User: The target is a RelE/ParE family toxin from a type II toxin-antitoxin system of Gammaproteobacteria.

Target sequence: MKNVKFYLRGHARTDIAKIRQYTIKEWGHNQWDKYKVALFKKLQSLANNPHMGANIEEVSSNAFRFPINNHVIYYAKREDTIVFVGV

Starting minibinder, 91 residues: MTKKEYRKESEKLAENFLKELGTTDEDIIEMVKSIAFLVELNIPADDDDEEVTSEEAKNAVDTLEEYIKTDDPIFQGALEAFKEAAEKADQ

Predicted starting complex, target first:
């Protein structure tokens, strides 16, 4: 099965960096390692199946959101890629 | 090499790669930055001042390549640049 490519816009990258810093500070490296793996598996899953998330019609027909734990993943569907714009 | 130095070297090599492509496309630039960020997330060092070995950086690139298997030439070219940066980490 071929994975759909995805990339992170600057806001999504900043969001993930903050989650990393907070998680390491509060629960240590082992917890971040576990969360990191789960997070990236979810990002790839959403890229492969964009309609798992709810469409945000007021933004565009290609904008979606998906809740995960204490965050909401925001992403946009392009022709052959998925762009994550917020976490 | 520190984590901060690895980031700067990776950004430099990525910038050279983009220059060779002759592109100013914002989406391509953001994709290359995204790849660099994802590689850095797989490096064990926590703080910018912590040391990064060539082995650690190379393992981070290999891990990302295994997660995101694509035949996109932009992605593959960026990975090769980051592998080159990883080899320089012990130098």
């Amino acid at each position: 099965m071929k994975n759909v490519k995805f990339y992170l816009r600057g806001h999504a990258r900043t969001d993930i960096a903050k989650i990393r810093q907070y998680t390491i500070k509060e629960w240590g490296h082992n917890q971040w390692d576990k969360y990191k793996v789960a997070l990236f598996k979810k990002l790839q899953s959403l890229a492969n199946n964009p309609h798992m998330g709810a469409n945000i019609e007021e933004v565009s027909s290609n904008a979606f959101r998906f809740p995960i734990n204490n965050h909401v993943i925001y992403y946009a569907k392009r022709e052959d890629t998925i762009v994550f714009v917020g976490v | 090499m520190t984590k901060k130095e690895y980031r700067k070297e990776s950004e430099k090599l990525a910038e050279n790669f983009l220059k060779e492509l002759g592109t100013t496309d914002e989406d391509i630039i953001e994709m290359v930055k995204s790849i660099a960020f994802l590689v850095e997330l797989n490096i064990p060092a926590d703080d910018d001042d912590e040391e990064v070995t060539s082995e650690e950086a190379k393992n981070a690139v290999d891990t990302l390549e295994e997660y995101i298997k694509t035949d996109d030439p932009i992605f593959q070219g960026a990975l090769e640049a980051f592998k080159e940066a990883a080899e320089k980490a012990d130098q």

Where does the binder sit?

Advisor: The modelled site spans a target strand carrying Phe6, Tyr7 and Leu8 and helices carrying Ile16, Trp32 and Phe40, with basic residues such as Arg13, Arg20 and Lys36 alongside. Every structure and binding outcome here comes from computation, not measurement. Each mutant is compared with the template, the best design so far.

User: Is N42F likely to strengthen binding?

Advisor: Yes, the predicted gain is large. Binder Asn42, in helix 2, only grazes target Lys36, whereas Phe42 rests against target Phe40. Covering that aromatic ring with another probably explains the gain. Binder Leu64 also reaches Phe40, while Leu41 leaves it. This mutant becomes the template.

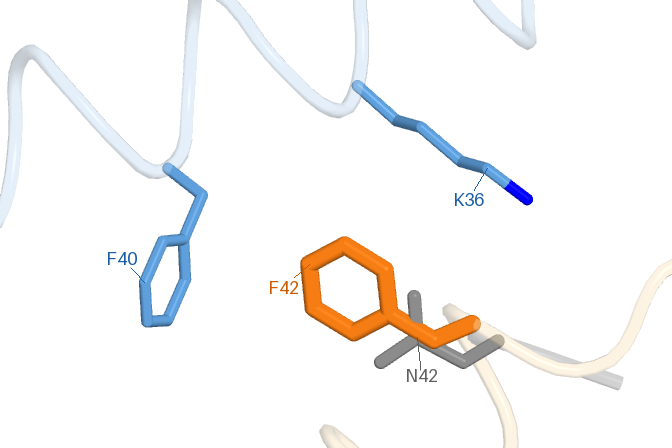
N42F beside target Lys36 and Phe40, with the old side chain gray, the new one orange and target residues blue. These views use one predicted model apiece and draw its polar contacts as dashes; the discussion ignores those that don't recur across predictions.

User: Identify the impact of L41R on binding strength.

Advisor: Predicted strength falls sharply. Binder Leu41 lies against target Ile16 and Trp32 and has a backbone hydrogen bond with Lys36. The mutant cannot be placed reliably; a positive charge probably suits neither the nonpolar patch nor its basic surroundings. Leu41 stays.

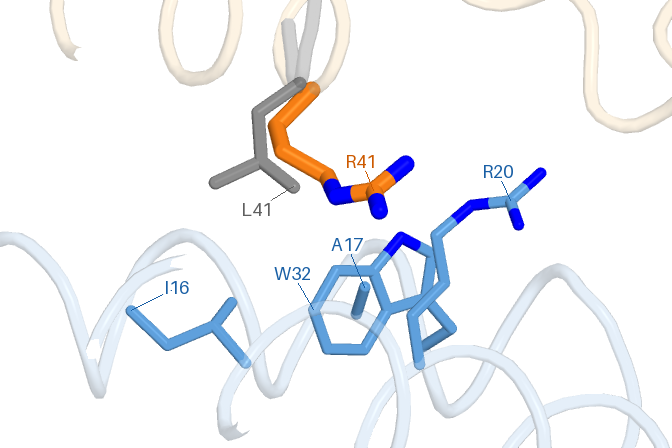
L41R overlaid on the template's pose, with target Ile16, Ala17, Arg20 and Trp32.

User: Tell me what M31F+I43L does to affinity.

Advisor: It lowers predicted affinity. Binder Phe31 keeps methionine's contact with target Tyr7 and adds Lys5, while loop position 43 loses its faint touch on target Lys36. Elsewhere, binder Asp46 and Ile68 leave target Ile24 and Phe6, respectively. Neither change can be blamed separately, and the template stands.

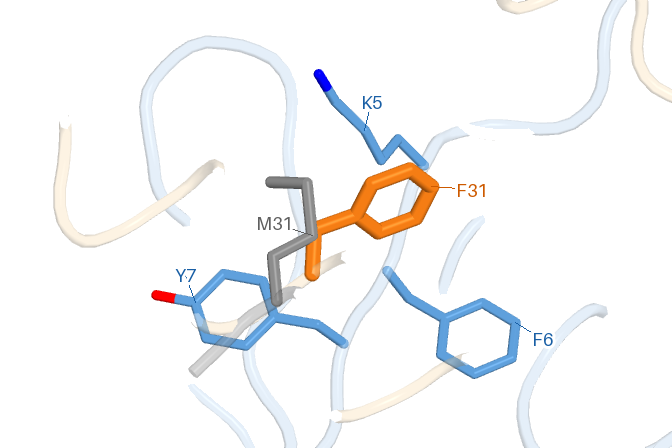
M31F with target Lys5, Phe6 and Tyr7.

User: Is Y67N likely to strengthen binding?

Advisor: No, it is predicted to be neutral. Binder Tyr67, in helix 3, touches target Phe40 and Lys41. Asparagine loses Lys41 but keeps Phe40 and a backbone hydrogen bond with target Asn3, so the ring seems dispensable. The template keeps Tyr67.

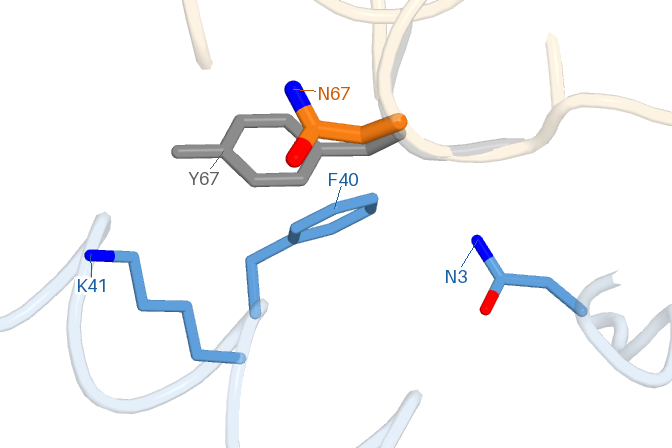
Y67N with target Asn3, Phe40 and Lys41.

User: How does I43L alone affect binding strength?

Advisor: Computed strength is essentially unaffected, although binder Leu43 forms a backbone hydrogen bond with target Lys36, which isoleucine only brushes. The earlier loss therefore probably reflects M31F, or the pairing, in this template. Ile43 stays.

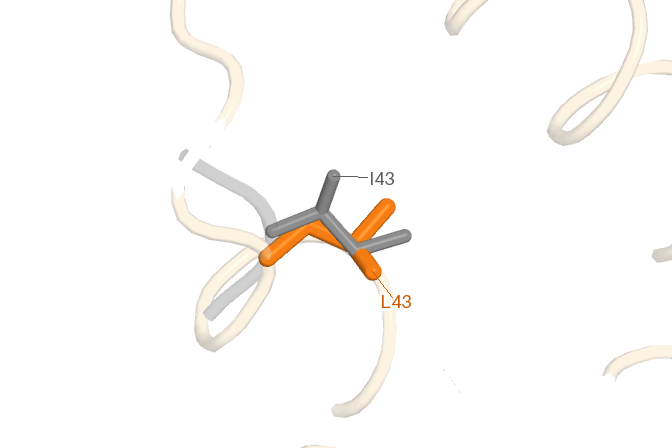
I43L, with no target residue near enough to draw.

User: What does S34M+F37D+T70W do to affinity?

Advisor: It greatly lowers predicted affinity, leaving no dependable pose. Binder Ser34 hydrogen-bonds to the backbone of target Leu8, binder Phe37 covers target Leu8, Arg13 and Ile16, and binder Thr70 skims target Lys5. Methionine may crowd the strand and aspartate would remove nonpolar cover, but their effects cannot be separated. None is kept.

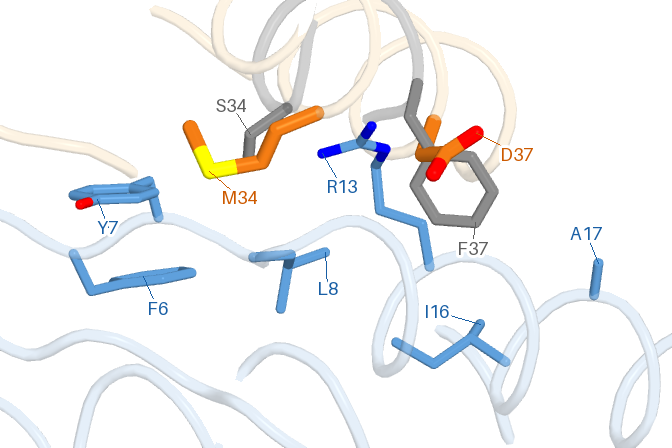
F37D and S34M overlaid on the template's pose, with target Tyr7, Leu8, Arg13 and Ile16.

User: Is I68M likely to strengthen binding?

Advisor: Yes, according to the prediction. Binder position 68, in helix 3, trades packing against target Phe6 and Phe40 for a backbone hydrogen bond with Asn3, and binder Phe75 reaches target Lys5. These contacts do not clearly explain the gain. Met68 joins the template.

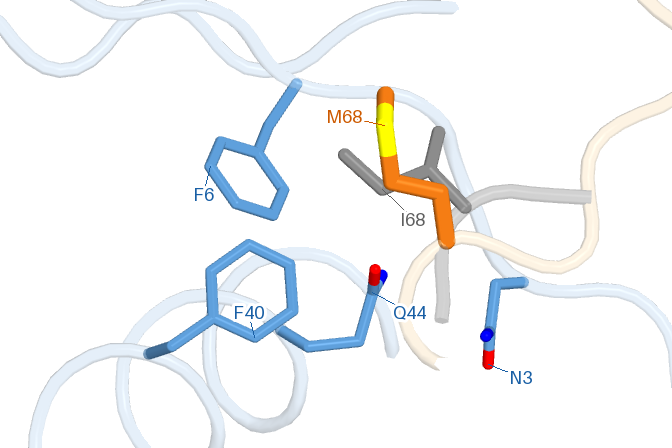
I68M with target Asn3, Phe6, Phe40 and Gln44.

User: Identify the impact of D27F+L38Y.

Advisor: Predicted binding strength drops steeply, with no reliable placement. Binder Asp27 hydrogen-bonds to target Tyr7 and pairs with Arg78; phenylalanine can do neither. Binder Leu38 touches target Leu8 and Phe40, where tyrosine might bury an unpaired hydroxyl. Either could be responsible, and both are dropped.

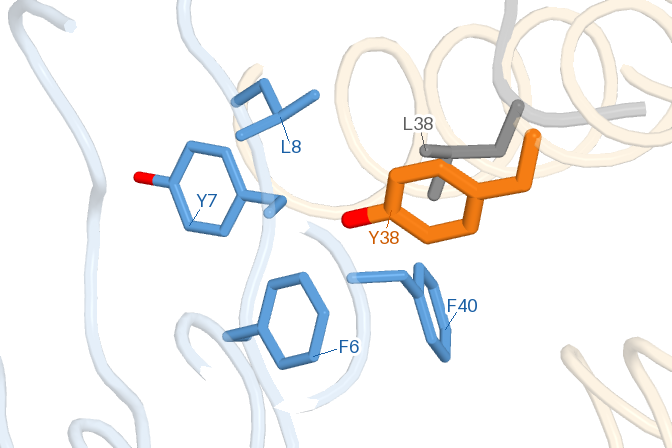
L38Y with target Phe6, Tyr7, Leu8 and Phe40.

User: Tell me what E30A+I43F+M68A does to affinity.

Advisor: It lowers modelled affinity greatly, and no convincing complex emerges. Alanine cannot reproduce binder Glu30's salt bridge to target Arg13 or its hydrogen bond to the Gly10 backbone. That is a plausible cost, though the changes at binder 43, near target Lys36, and 68, near target Asn3, may contribute. The template stands.

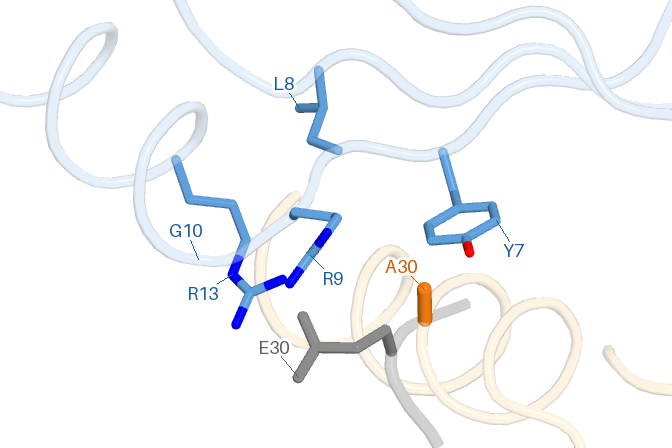
E30A overlaid on the template's pose, with target Tyr7, Arg9, Gly10 and Arg13.

User: Is K3Y+L38H+D46L likely to strengthen binding?

Advisor: No, predicted binding is far weaker, and the pose is uncertain. Binder Lys3's possible repulsion with target Arg20 is removed, but so are binder Asp46's salt bridge to Arg20 and hydrogen bond to target His29. Histidine would also bring polarity to target Leu8 and Phe40. No single cause is isolated, and nothing carries forward.

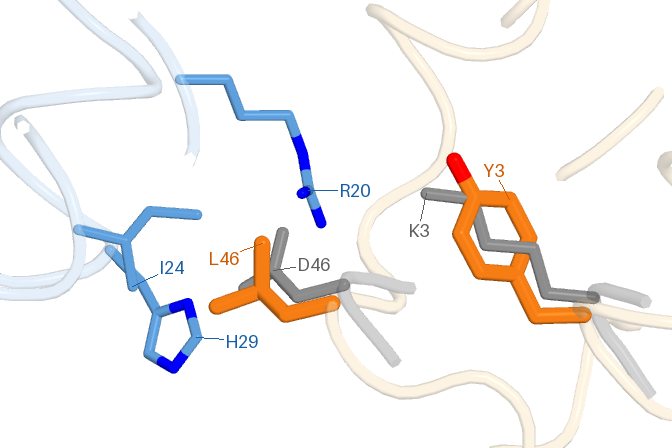
D46L and K3Y overlaid on the template's pose, with target Arg20, Ile24 and His29.

User: What is the impact of L38F on binding strength?

Advisor: Predicted strength is about the same. Binder Phe38 keeps leucine's contacts with target Leu8 and Phe40 and adds Phe6. A larger hydrophobic side chain apparently fits without bringing a clear benefit. Leu38 stays.

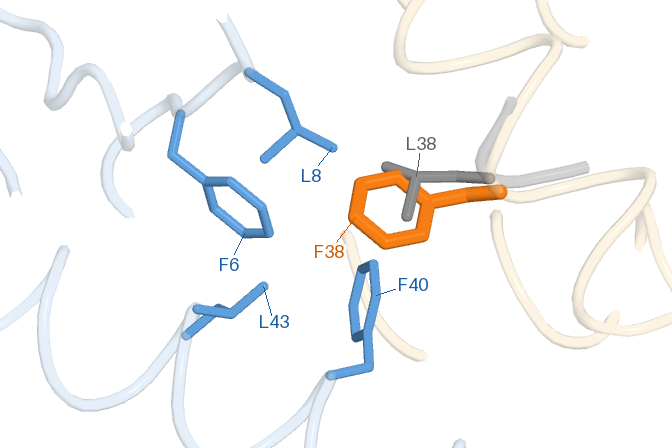
L38F with target Phe6, Leu8, Phe40 and Leu43.

User: And what does L38N do to affinity?

Advisor: It lowers computed affinity. Binder Asn38 still meets target Phe40 but loses Leu8, and binder Tyr67 slips off Phe40. Since phenylalanine is tolerated, this position probably needs nonpolar bulk more than one exact shape. The template is unchanged.

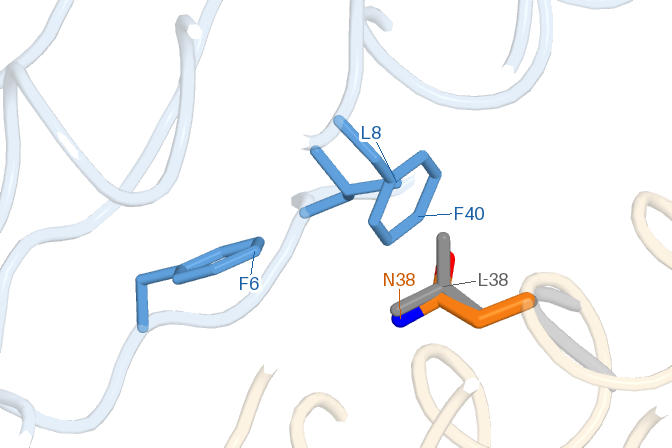
L38N with target Phe6, Leu8 and Phe40.

User: Is D46N likely to strengthen binding?

Advisor: No, the prediction is neutral. Binder Asn46 loses aspartate's salt bridge to target Arg20 but keeps the backbone hydrogen bond there, along with contacts to target Ile24 and His29. The negative charge appears unnecessary. Asp46 stays in the template.

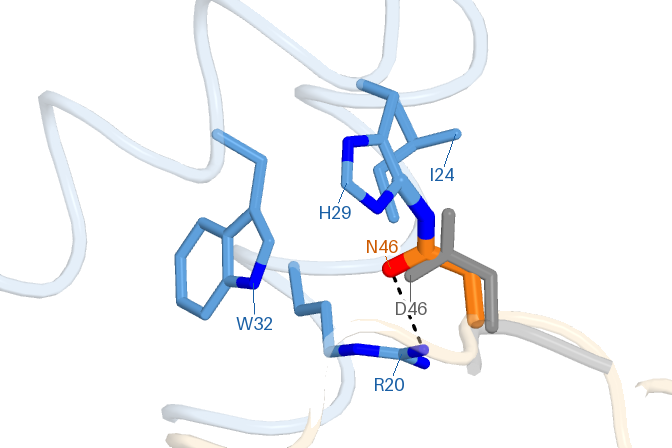
D46N with target Arg20, Ile24, His29 and Trp32.

User: Identify the impact of T70L+K83R.

Advisor: Predicted binding strength increases. Binder Thr70 has no lasting target contact, whereas Leu70 leans on target Asn3 and Lys5, perhaps using lysine's nonpolar stem. Binder Met68 also gains target Phe6. Position 83, in binder helix 4, makes no steady contact either way, so leucine is the likelier contributor, though it is not tested alone. Both changes join the template.

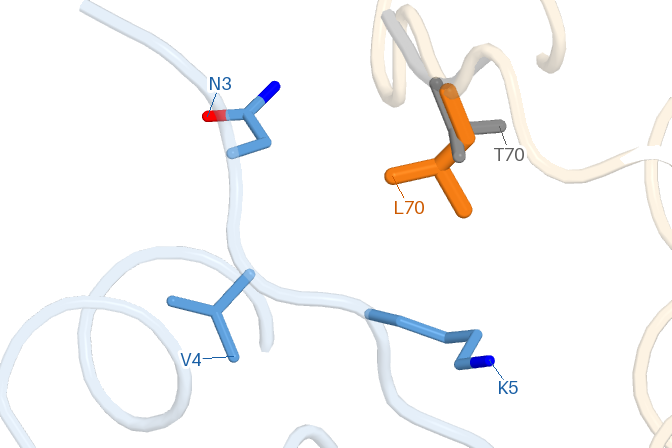
T70L with target Asn3, Val4 and Lys5.

User: Tell me what D46A+L64I+L70Q does to affinity.

Advisor: It lowers expected affinity. Binder Ala46 loses target Ile24 and His29, keeping only a backbone hydrogen bond with Arg20. Binder Ile64 still touches target Phe40. Binder Gln70 swaps leucine's packing for a hydrogen bond to target Asn3's backbone, and binder Asp72 loses its salt bridge to target Lys5. The cost may be shared, and none is kept.

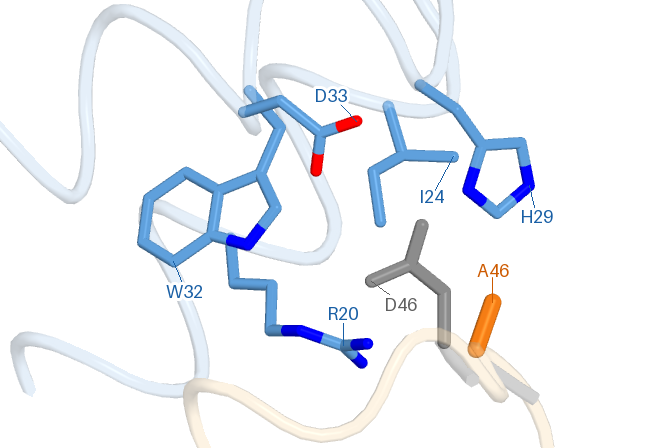
D46A with target Arg20, Ile24, His29, Trp32 and Asp33.

User: Is M31F+L38F+D46S likely to strengthen binding?

Advisor: Yes, stronger binding is predicted. Binder Phe31 keeps target Lys5 and Tyr7, while binder Phe38 adds target Phe6. Binder Ser46 merely brushes target His29, giving up aspartate's bonds but also its possible repulsion with target Asp33. Binder Glu26 and Asp27 gain salt bridges to target Arg9. Earlier, L38F is neutral and M31F belongs to a losing pair, so context probably matters. All three join the template.

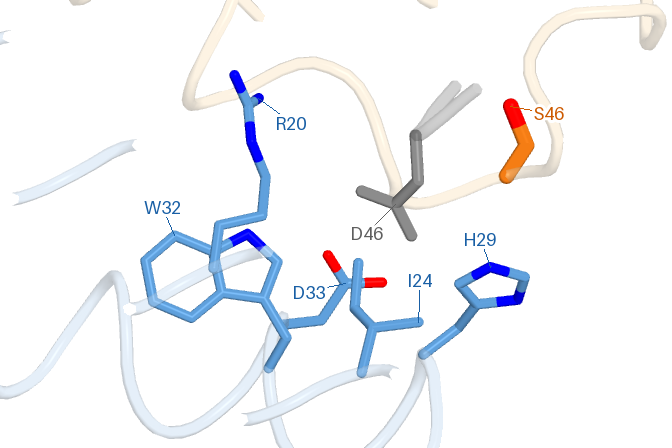
D46S with target Arg20, Ile24, His29, Trp32 and Asp33.

User: Identify the impact of F42N on binding strength.

Advisor: Predicted strength decreases greatly. Binder Asn42 hydrogen-bonds to target Lys36 but gives up the ring's contact with target Phe40. This reversal supports the inference that nonpolar packing matters more here than a polar bond. Phe42 stays.

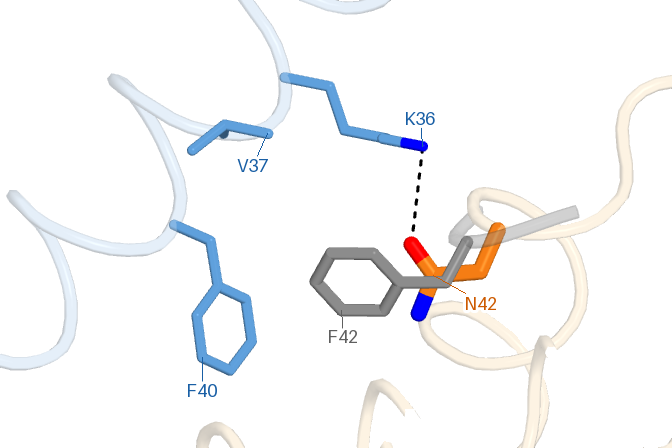
F42N with target Lys36, Val37 and Phe40.

User: Which design is best overall?

Advisor: The one carrying M31F+L38F+N42F+D46S+I68M+T70L+K83R. It is predicted to bind far better than the start, with a confidently modelled interface.

Final sequence: MTKKEYRKESEKLAENFLKELGTTDEDIIEFVKSIAFFVELFIPASDDDEEVTSEEAKNAVDTLEEYMKLDDPIFQGALEAFREAAEKADQ

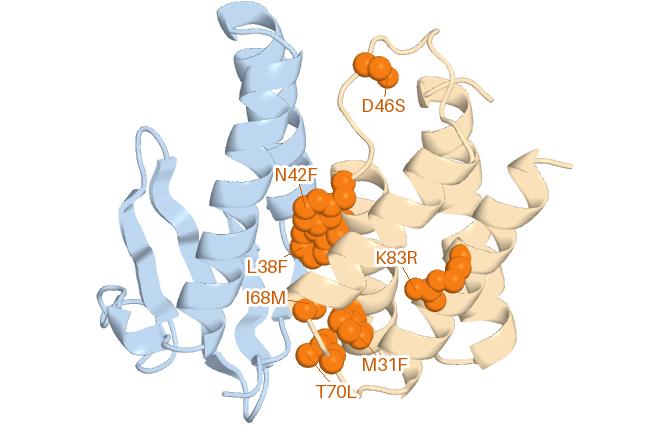
The final complex, with the target pale blue, the binder pale orange and side chains that differ from the start as orange spheres.

User: What does this target want from a binder?

Advisor: The predictions favor a hydrophobic face on binder helix 2. The clearest case is Phe42 against target Phe40, supported by leucine at binder 41 and leucine or phenylalanine at 38. Binder Phe37 extends this face over target Leu8 and Ile16, small Ser34 bonds to the target strand, and acidic Asp27 and Glu30 meet target arginines, although those four are only tested in combinations.

At the edge, the predictions favor methionine at binder 68 and probably leucine at 70, near target Asn3 and Lys5. Binder positions 43, 46 and 67 tolerate some substitution. The changes to avoid are a positive charge at 41, small polar side chains at 38 or 42, and combinations that strip helix 2 of its hydrogen bonds and salt bridges to the target.